Mutating a nanobody against an EexN family lipoprotein

The target is an EexN family lipoprotein from Flavobacteriales, or possibly one domain of it.

Target sequence: MKFKLFSIFALAIFATSSCSDPDAWDDEKKQVLIDKCDTEIYDCDCYVKTTVEAFPKAQDYNKTLENESANADAVEAYYQKLDGCMTE

Starting nanobody, numbered sequentially: QVQLVESGGGLVQAGGSLRLSCAASGNTYGINVMGWYRQTPGSQRELVATILVVNGKAAGNTNYVDSVKGRFTISGDNAKNTVYLQMSSLKPEDTAVYYCNLAKKNIVTGGVYDYWGQGTQVTVSS

The predicted pose of the binder on its target:
Amino acid sequence: MKFKLFSIFALAIFATSSCSDPDAWDDEKKQVLIDKCDTEIYDCDCYVKTTVEAFPKAQDYNKTLENESANADAVEAYYQKLDGCMTE
Amino acid sequence: QVQLVESGGGLVQAGGSLRLSCAASGNTYGINVMGWYRQTPGSQRELVATILVVNGKAAGNTNYVDSVKGRFTISGDNAKNTVYLQMSSLKPEDTAVYYCNLAKKNIVTGGVYDYWGQGTQVTVSS
Repeated sequence: MKFKLFSIFALAIFATSSCSDPDAWDDEKKQVLIDKCDTEIYDCDCYVKTTVEAFPKAQDYNKTLENESANADAVEAYYQKLDGCMTE
Repeated sequence: QVQLVESGGGLVQAGGSLRLSCAASGNTYGINVMGWYRQTPGSQRELVATILVVNGKAAGNTNYVDSVKGRFTISGDNAKNTVYLQMSSLKPEDTAVYYCNLAKKNIVTGGVYDYWGQGTQVTVSS
């Protein structure tokens, strides 16, 4: 009786969130960046902002950084931008 | 694609001092941990000291094995992409081959790849 309205309402809410661009920086992918950020090295808000600006598509970030030797110039440029985020 | 060249080893009397150097070349950008390990025949390599190095620049964050605290100091020269181990108050038990290490972390995969130097002998005579 009283449970049917909750199920229908919950499904509608989740359905609207599943249409996002899989390459975009959504909140979940940004949280992964925050979780991996070393707070002793970087200001992590700066780290996330710089990363998203350097790689507008999350897939490009992953592809570039997974193989640093094949992408040496791009990886070097990215880390040089991160120097501006160092806490000390 | 990283090359490490150690120098500064040798023979010294107990109570003496030595400074080891490790010059890194090649792909040294990113977040790395550089440091020194030592090994005697028949034993595994033992961590001695480490320092965080970001884009070839020493960022502090040093660690030492207890047996060398207060006697050994690890530092970096940002202009030369080089780390040093200043060893003071040397004891015969510090006799070992000392190896430079660079541990490069891939921030996406979480993988760590180690690069090693050829080693330099330190002998402390009693």

All structures and binding outcomes here are computer predictions, and none has been measured.

The first mutant combines p.Gly30Ala in CDR1 with p.Asn106Gly in CDR3, and its predicted affinity is far lower than that of the starting design, our reference. There, Gly30 grazes the target's Tyr79, and Asn106 hydrogen bonds to the backbone of the target's Leu65. The mutant cannot be placed reliably. The added methyl may crowd Tyr79, or the missing amide may loosen CDR3.

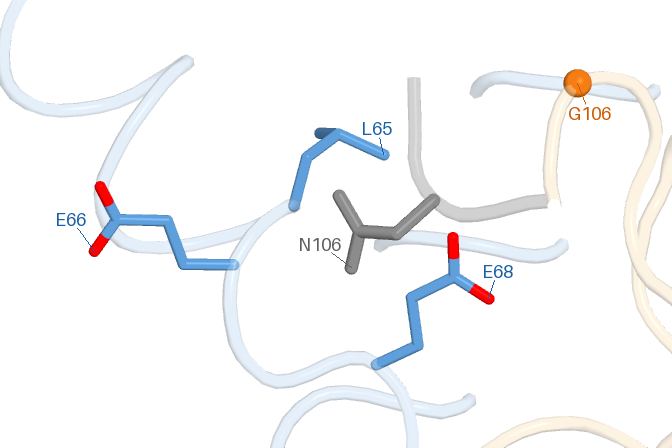
p.Asn106Gly laid onto the reference pose, with the old side chain in gray, the new residue in orange and target Leu65, Glu66 and Glu68 in blue. Here and below, any dashes link polar atoms that lie close in one sampled model; some don't hold up in repeat predictions, and the text doesn't count them.

With p.Leu52Phe in CDR2 and p.Lys104Ile in CDR3, the modelled interface deteriorates sharply. Leu52 rests against Ile41 in a target loop, while Lys104 forms a salt bridge with the target's Glu68. Isoleucine cannot supply that charge, but with two mutations and no dependable pose, the cause stays open.

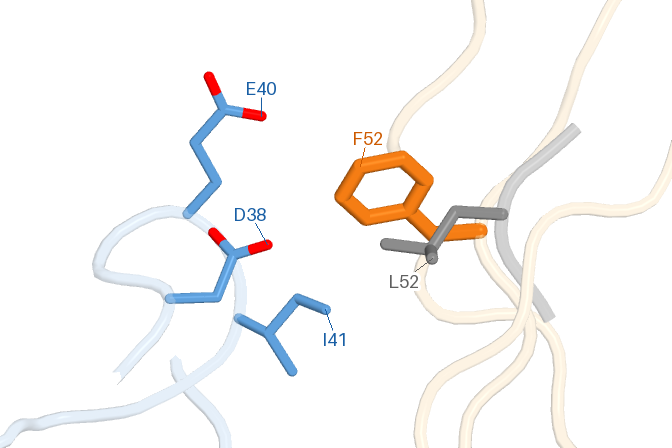
p.Leu52Phe near target Asp38, Glu40 and Ile41.

On its own, p.Gly30Asp gives much lower predicted affinity. The light touch of Gly30 on the target's Tyr79 gives way to an uncertain binding mode. As alanine here also accompanied a large drop, this spot may lack room for a side chain, or CDR1 may need glycine's backbone freedom.

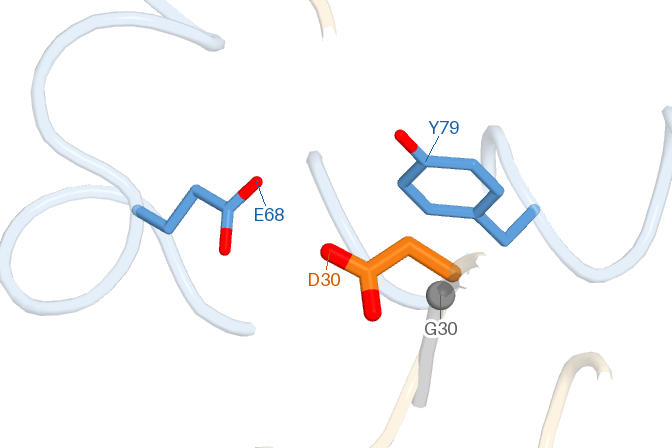
p.Gly30Asp with target Glu68 and Tyr79.

Pairing p.Leu52Ser with p.Ile107Val in CDR3 leaves the modelled interface about level, and the reference stays. Serine gives up leucine's contact with the target's Ile41. Ile107 lies against the target's Leu65 and Tyr79; the shorter valine keeps only Leu65, and takes over the backbone hydrogen bond to the target's Lys36 from neighboring Val108. Both positions seem to tolerate trimming.

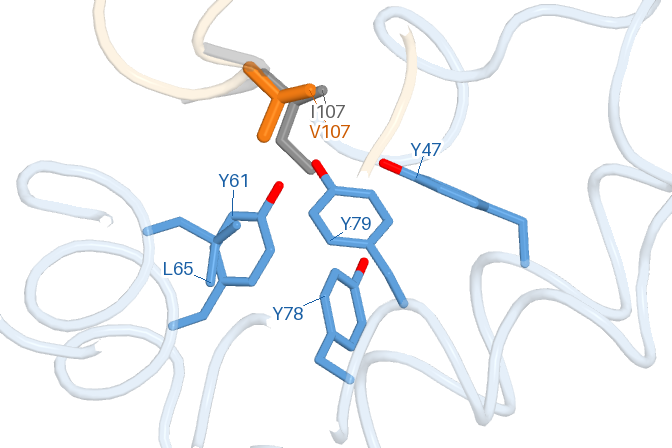
p.Ile107Val among target Tyr47, Tyr61, Leu65, Tyr78 and Tyr79.

Next come p.Ile31Val in CDR1 and p.Asn106Ser, and predicted affinity is far lower. Ile31 normally meets the target's Ile41, and Asn106 reaches the backbone of its Leu65. No convincing complex emerges. Both replacements keep similar chemistry but are shorter, so either might fall short of its partner.

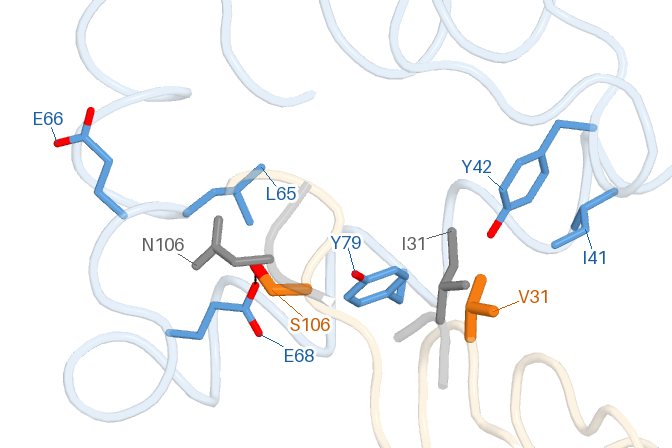
p.Ile31Val and p.Asn106Ser with target Ile41, Tyr42, Leu65, Glu66, Glu68 and Tyr79.

When p.Ala59His in CDR2 joins p.Gly111Glu in CDR3, the modelled interface improves. Neither original residue makes a lasting contact. His59 now leans on Met86 in a target loop, a flexible side chain well suited to lying against a ring, while Glu111 still has no regular partner. The new contact is a plausible explanation, though the mutations are not tested apart. Both carry forward in the new reference.

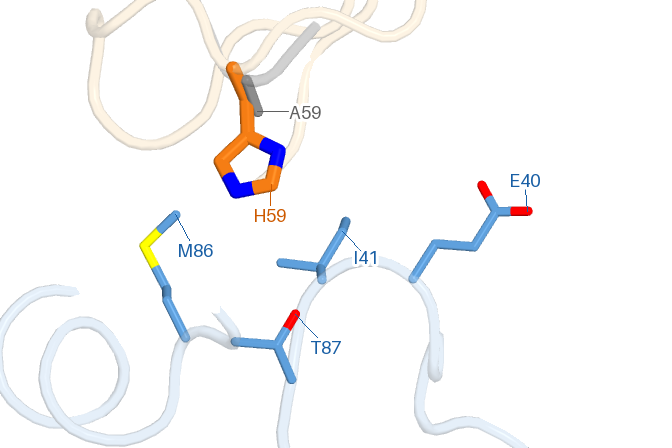
p.Ala59His near target Glu40, Ile41, Met86 and Thr87.

Predicted affinity is lower with p.Asn106Lys. Lysine lies along the target's Glu68 instead of bonding to the Leu65 backbone. Other contacts shift too: the binder's Lys105 gains a salt bridge to target Asp38, but Lys104 loses its own to Glu68, and framework Asn61 lets go of target Glu40. Glycine, serine and lysine have now all appeared in poorer mutants, suggesting that asparagine's size and polarity suit this loop, though only lysine is tested alone.

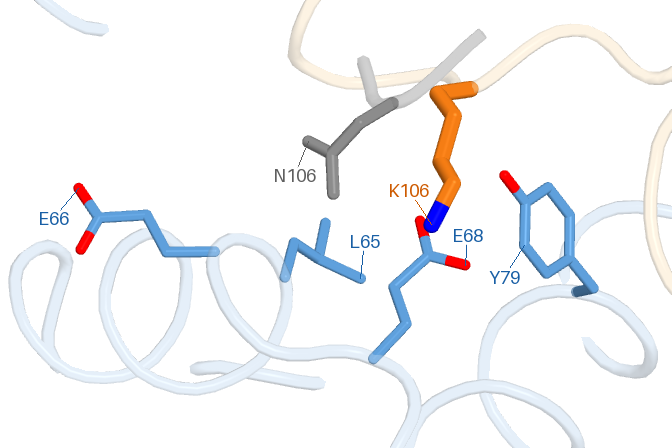
p.Asn106Lys beside target Leu65, Glu66, Glu68 and Tyr79.

Tried alone, p.Leu52Phe leaves predicted affinity essentially unchanged and is not kept. The ring covers the target's Ile41 as leucine does, and the binder's His59 and Asn55 pick up contacts with target Ile41 and Tyr79, respectively. Position 52 looks permissive, which shifts suspicion for the earlier double mutant toward p.Lys104Ile, although the background differs.

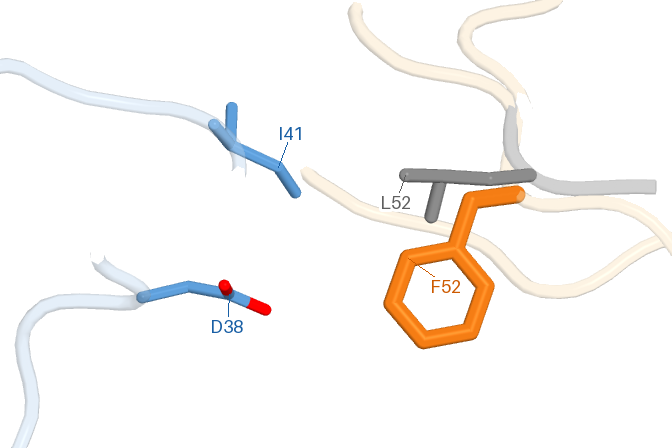
p.Leu52Phe with target Asp38 and Ile41.

With p.Lys104Val, the modelled interface deteriorates. The salt bridge to the target's Glu68 disappears, and the short, uncharged valine finds nothing to replace it. Together with the isoleucine mutant, this suggests that a long, positive side chain suits this acidic patch better than a branched hydrophobic one.

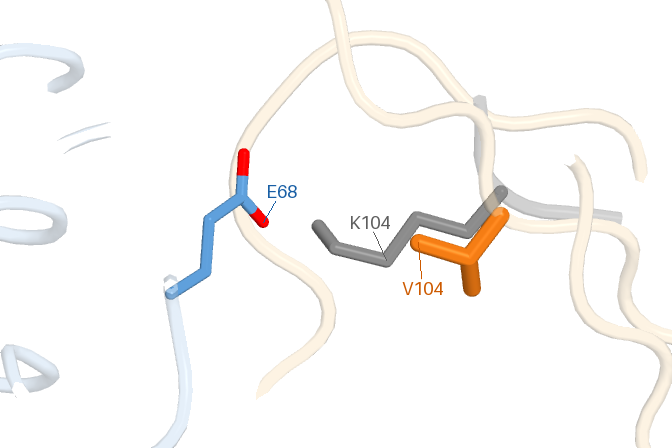
p.Lys104Val opposite target Glu68.

The CDR3 mutation p.Val108Tyr gives higher predicted affinity. Valine sits against the target's helical Tyr61, Asn62, Leu65 and Glu66, with a backbone hydrogen bond to Lys36. Tyrosine keeps all of this and adds hydrogen bonds to Asn62 and Glu66, so a ring with a polar tip seems to match this partly polar surface. Nearby, the binder's Lys105 pairs with target Asp38, and the Ile107 backbone bonds to target Tyr79. The binder's Asn61, Lys104 and Asn106 lose their polar contacts, so those are apparently not indispensable. This mutant becomes the reference.

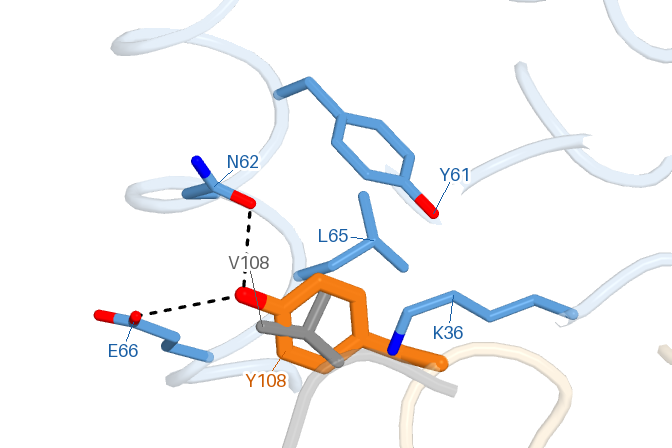
p.Val108Tyr among target Lys36, Tyr61, Asn62, Leu65 and Glu66.

In CDR1, p.Tyr29Phe makes little difference to the modelled interface, and tyrosine stays. Either ring lies across Val75, Glu76 and Tyr79 on a target helix. In this background the ring appears to do the work, with little help from the hydroxyl.

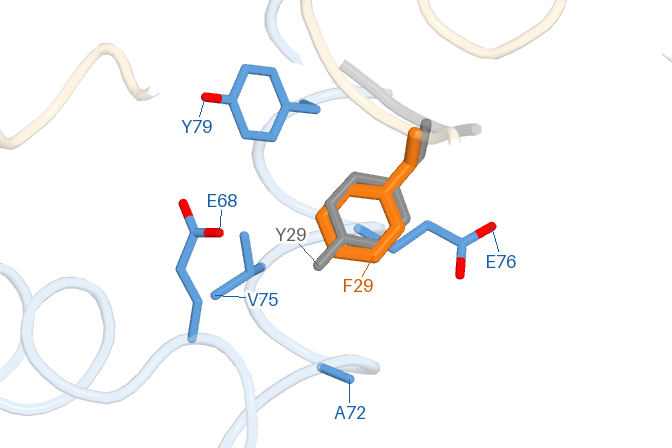
p.Tyr29Phe with target Glu68, Ala72, Val75, Glu76 and Tyr79.

Changing the same loop with p.Ile31Ser sends predicted affinity far lower. In the reference, Ile31 nestles against the target's Ile41 and Tyr42; with serine, the nanobody's placement becomes unreliable. A small polar residue probably cannot cover this hydrophobic patch, and the earlier valine mutant is consistent with a need for bulk.

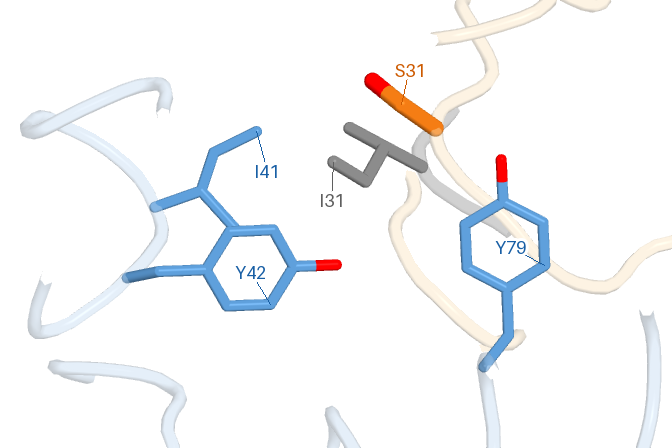
p.Ile31Ser near target Ile41, Tyr42 and Tyr79.

The modelled interface deteriorates badly under p.Tyr29Lys plus p.Asn55Pro in CDR2. Tyr29 had spread over the target's Val75, Glu76 and Tyr79, while Asn55 hydrogen bonded to the target's Asp83 and Tyr79 backbone. Lysine lacks the flat ring, and proline lacks the amide and constrains the loop. With no trustworthy pose, the two effects cannot be separated.

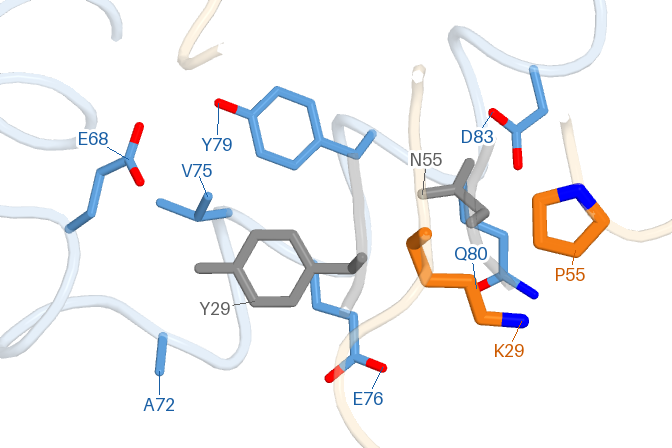
p.Tyr29Lys and p.Asn55Pro with target Glu68, Val75, Glu76, Tyr79 and Asp83.

For p.Asn27Met in CDR1 with p.Tyr113Asp in CDR3, predicted affinity is higher. Asn27 has no persistent contact, whereas the longer methionine reaches the target's Glu68. The binder's Tyr29 now also touches Glu68 and hydrogen bonds to it. Position 113 stays out of regular contact with either side chain. A snugger CDR1 may explain the gain, but an indirect effect of Asp113 cannot be excluded. Both mutations enter the reference.

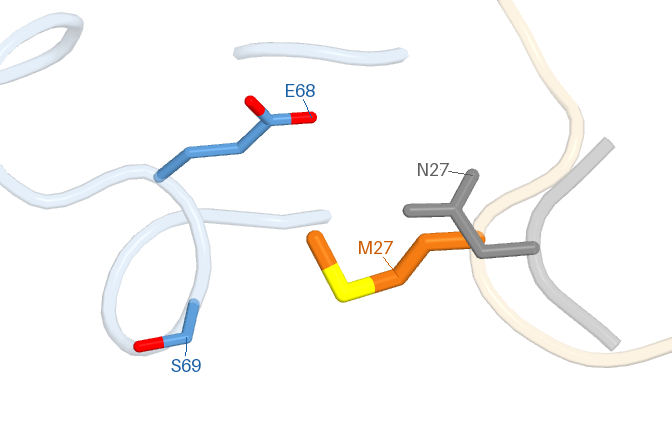
p.Asn27Met near target Glu68 and Ser69.

After p.Asn55Asp, predicted affinity is about the same, so asparagine is retained. Asn55 touches the target's Tyr79 and Gln80 and hydrogen bonds to the Tyr79 backbone and Asp83. Aspartate lies against Tyr79 and Asp83 but loses those bonds and brings two negative charges together. The contacts do not explain why this costs so little.

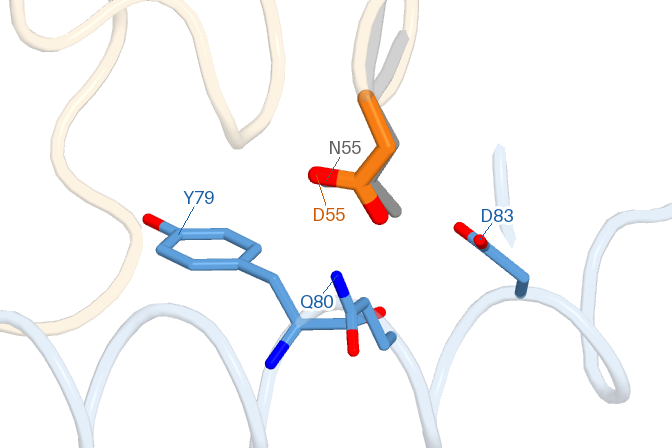
p.Asn55Asp beside target Tyr79, Gln80 and Asp83.

Combining p.Tyr29Phe with p.Ile31Asp makes the modelled interface deteriorate steeply. Phe29 keeps the target's Val75, Glu76 and Tyr79 and adds Ala72, but loses Glu68. Asp31 remains against the target's Ile41 and Tyr42, even hydrogen bonding to the latter, and the binder's Lys57 gains a salt bridge to target Asp83. Placing a charge on a hydrophobic patch is the likelier problem, given the serine result. Still, phenylalanine was neutral only before Tyr29 had its bond to Glu68, so it may contribute.

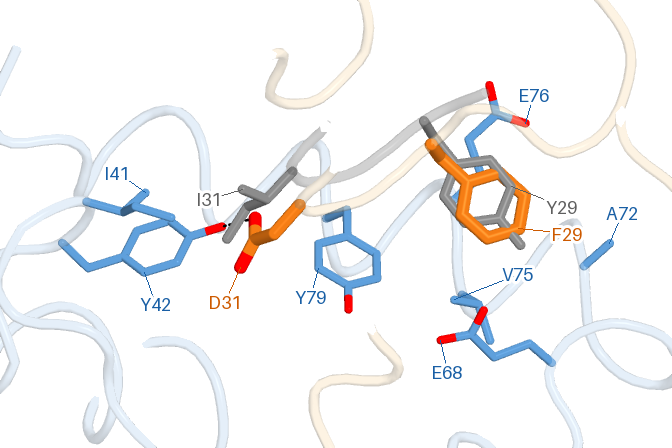
p.Tyr29Phe and p.Ile31Asp with target Ile41, Tyr42, Glu68, Ala72, Val75, Glu76 and Tyr79.

With p.Gly30Asp alongside p.Lys57Arg in CDR2, predicted affinity is much lower. Gly30 and Lys57 only brush the target's Tyr79 and Asp83, respectively, yet the mutant has no well-defined binding mode. Aspartate at 30 caused a similar drop alone, so little can be concluded about arginine.

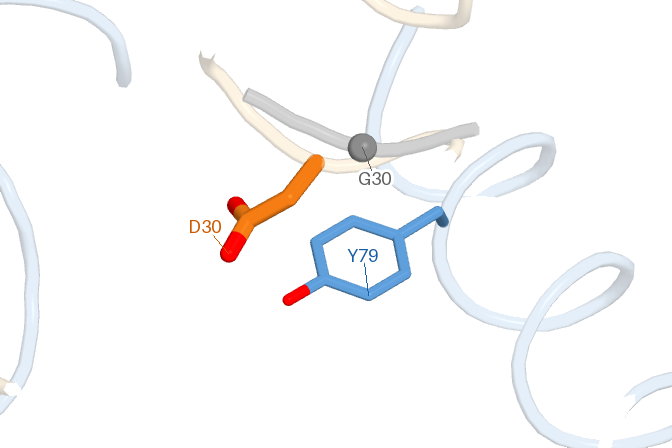
p.Gly30Asp laid onto the reference pose near target Tyr79.

The best design is therefore the reference carrying p.Asn27Met, p.Ala59His, p.Val108Tyr, p.Gly111Glu and p.Tyr113Asp. Its interface is modelled with confidence, and its predicted affinity is far higher than at the start.

Final sequence: QVQLVESGGGLVQAGGSLRLSCAASGMTYGINVMGWYRQTPGSQRELVATILVVNGKAHGNTNYVDSVKGRFTISGDNAKNTVYLQMSSLKPEDTAVYYCNLAKKNIYTGEVDDYWGQGTQVTVSS

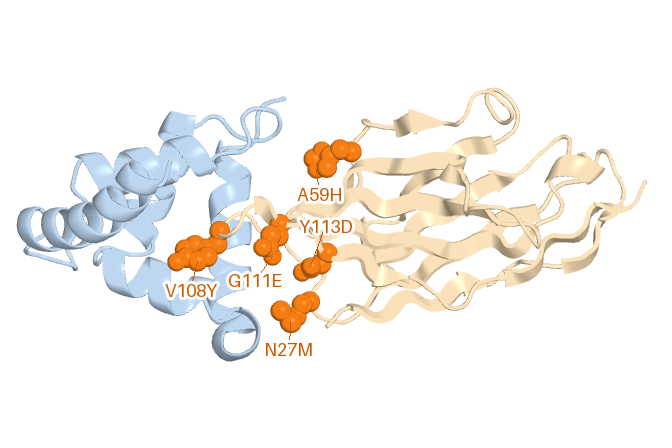
The final complex, with the target in pale blue, the binder in pale orange and side chains that differ from the start as orange spheres.

For this target, the predictions favor a binder with aromatic rings on the helices and a hydrophobic side chain on the Ile41 loop. In CDR3, Tyr108 is the clearest single gain, covering the target's Tyr61, Asn62, Leu65 and Glu66 while hydrogen bonding to Asn62 and, through its backbone, Lys36. Asn106 is worth keeping, as are Lys104 and Lys105, which pair with the target's Glu68 and Asp38 in the final model. In CDR1, the preference is for a ring at 29 against target Val75, Glu76 and Tyr79, glycine at 30, and isoleucine at 31 against target Ile41 and Tyr42.

The binder's Met27 on target Glu68 and His59 on target Met86 look useful, though each arrived with a second mutation. There is more freedom at binder position 52, and some at 107 and 55, where valine and aspartate, respectively, are tolerated. The predictions argue against adding a side chain at 30, putting a small or charged residue at 31, trading Lys104 for a branched hydrophobic residue, or replacing Asn106 with lysine. They also disfavor lysine at 29 together with proline at 55.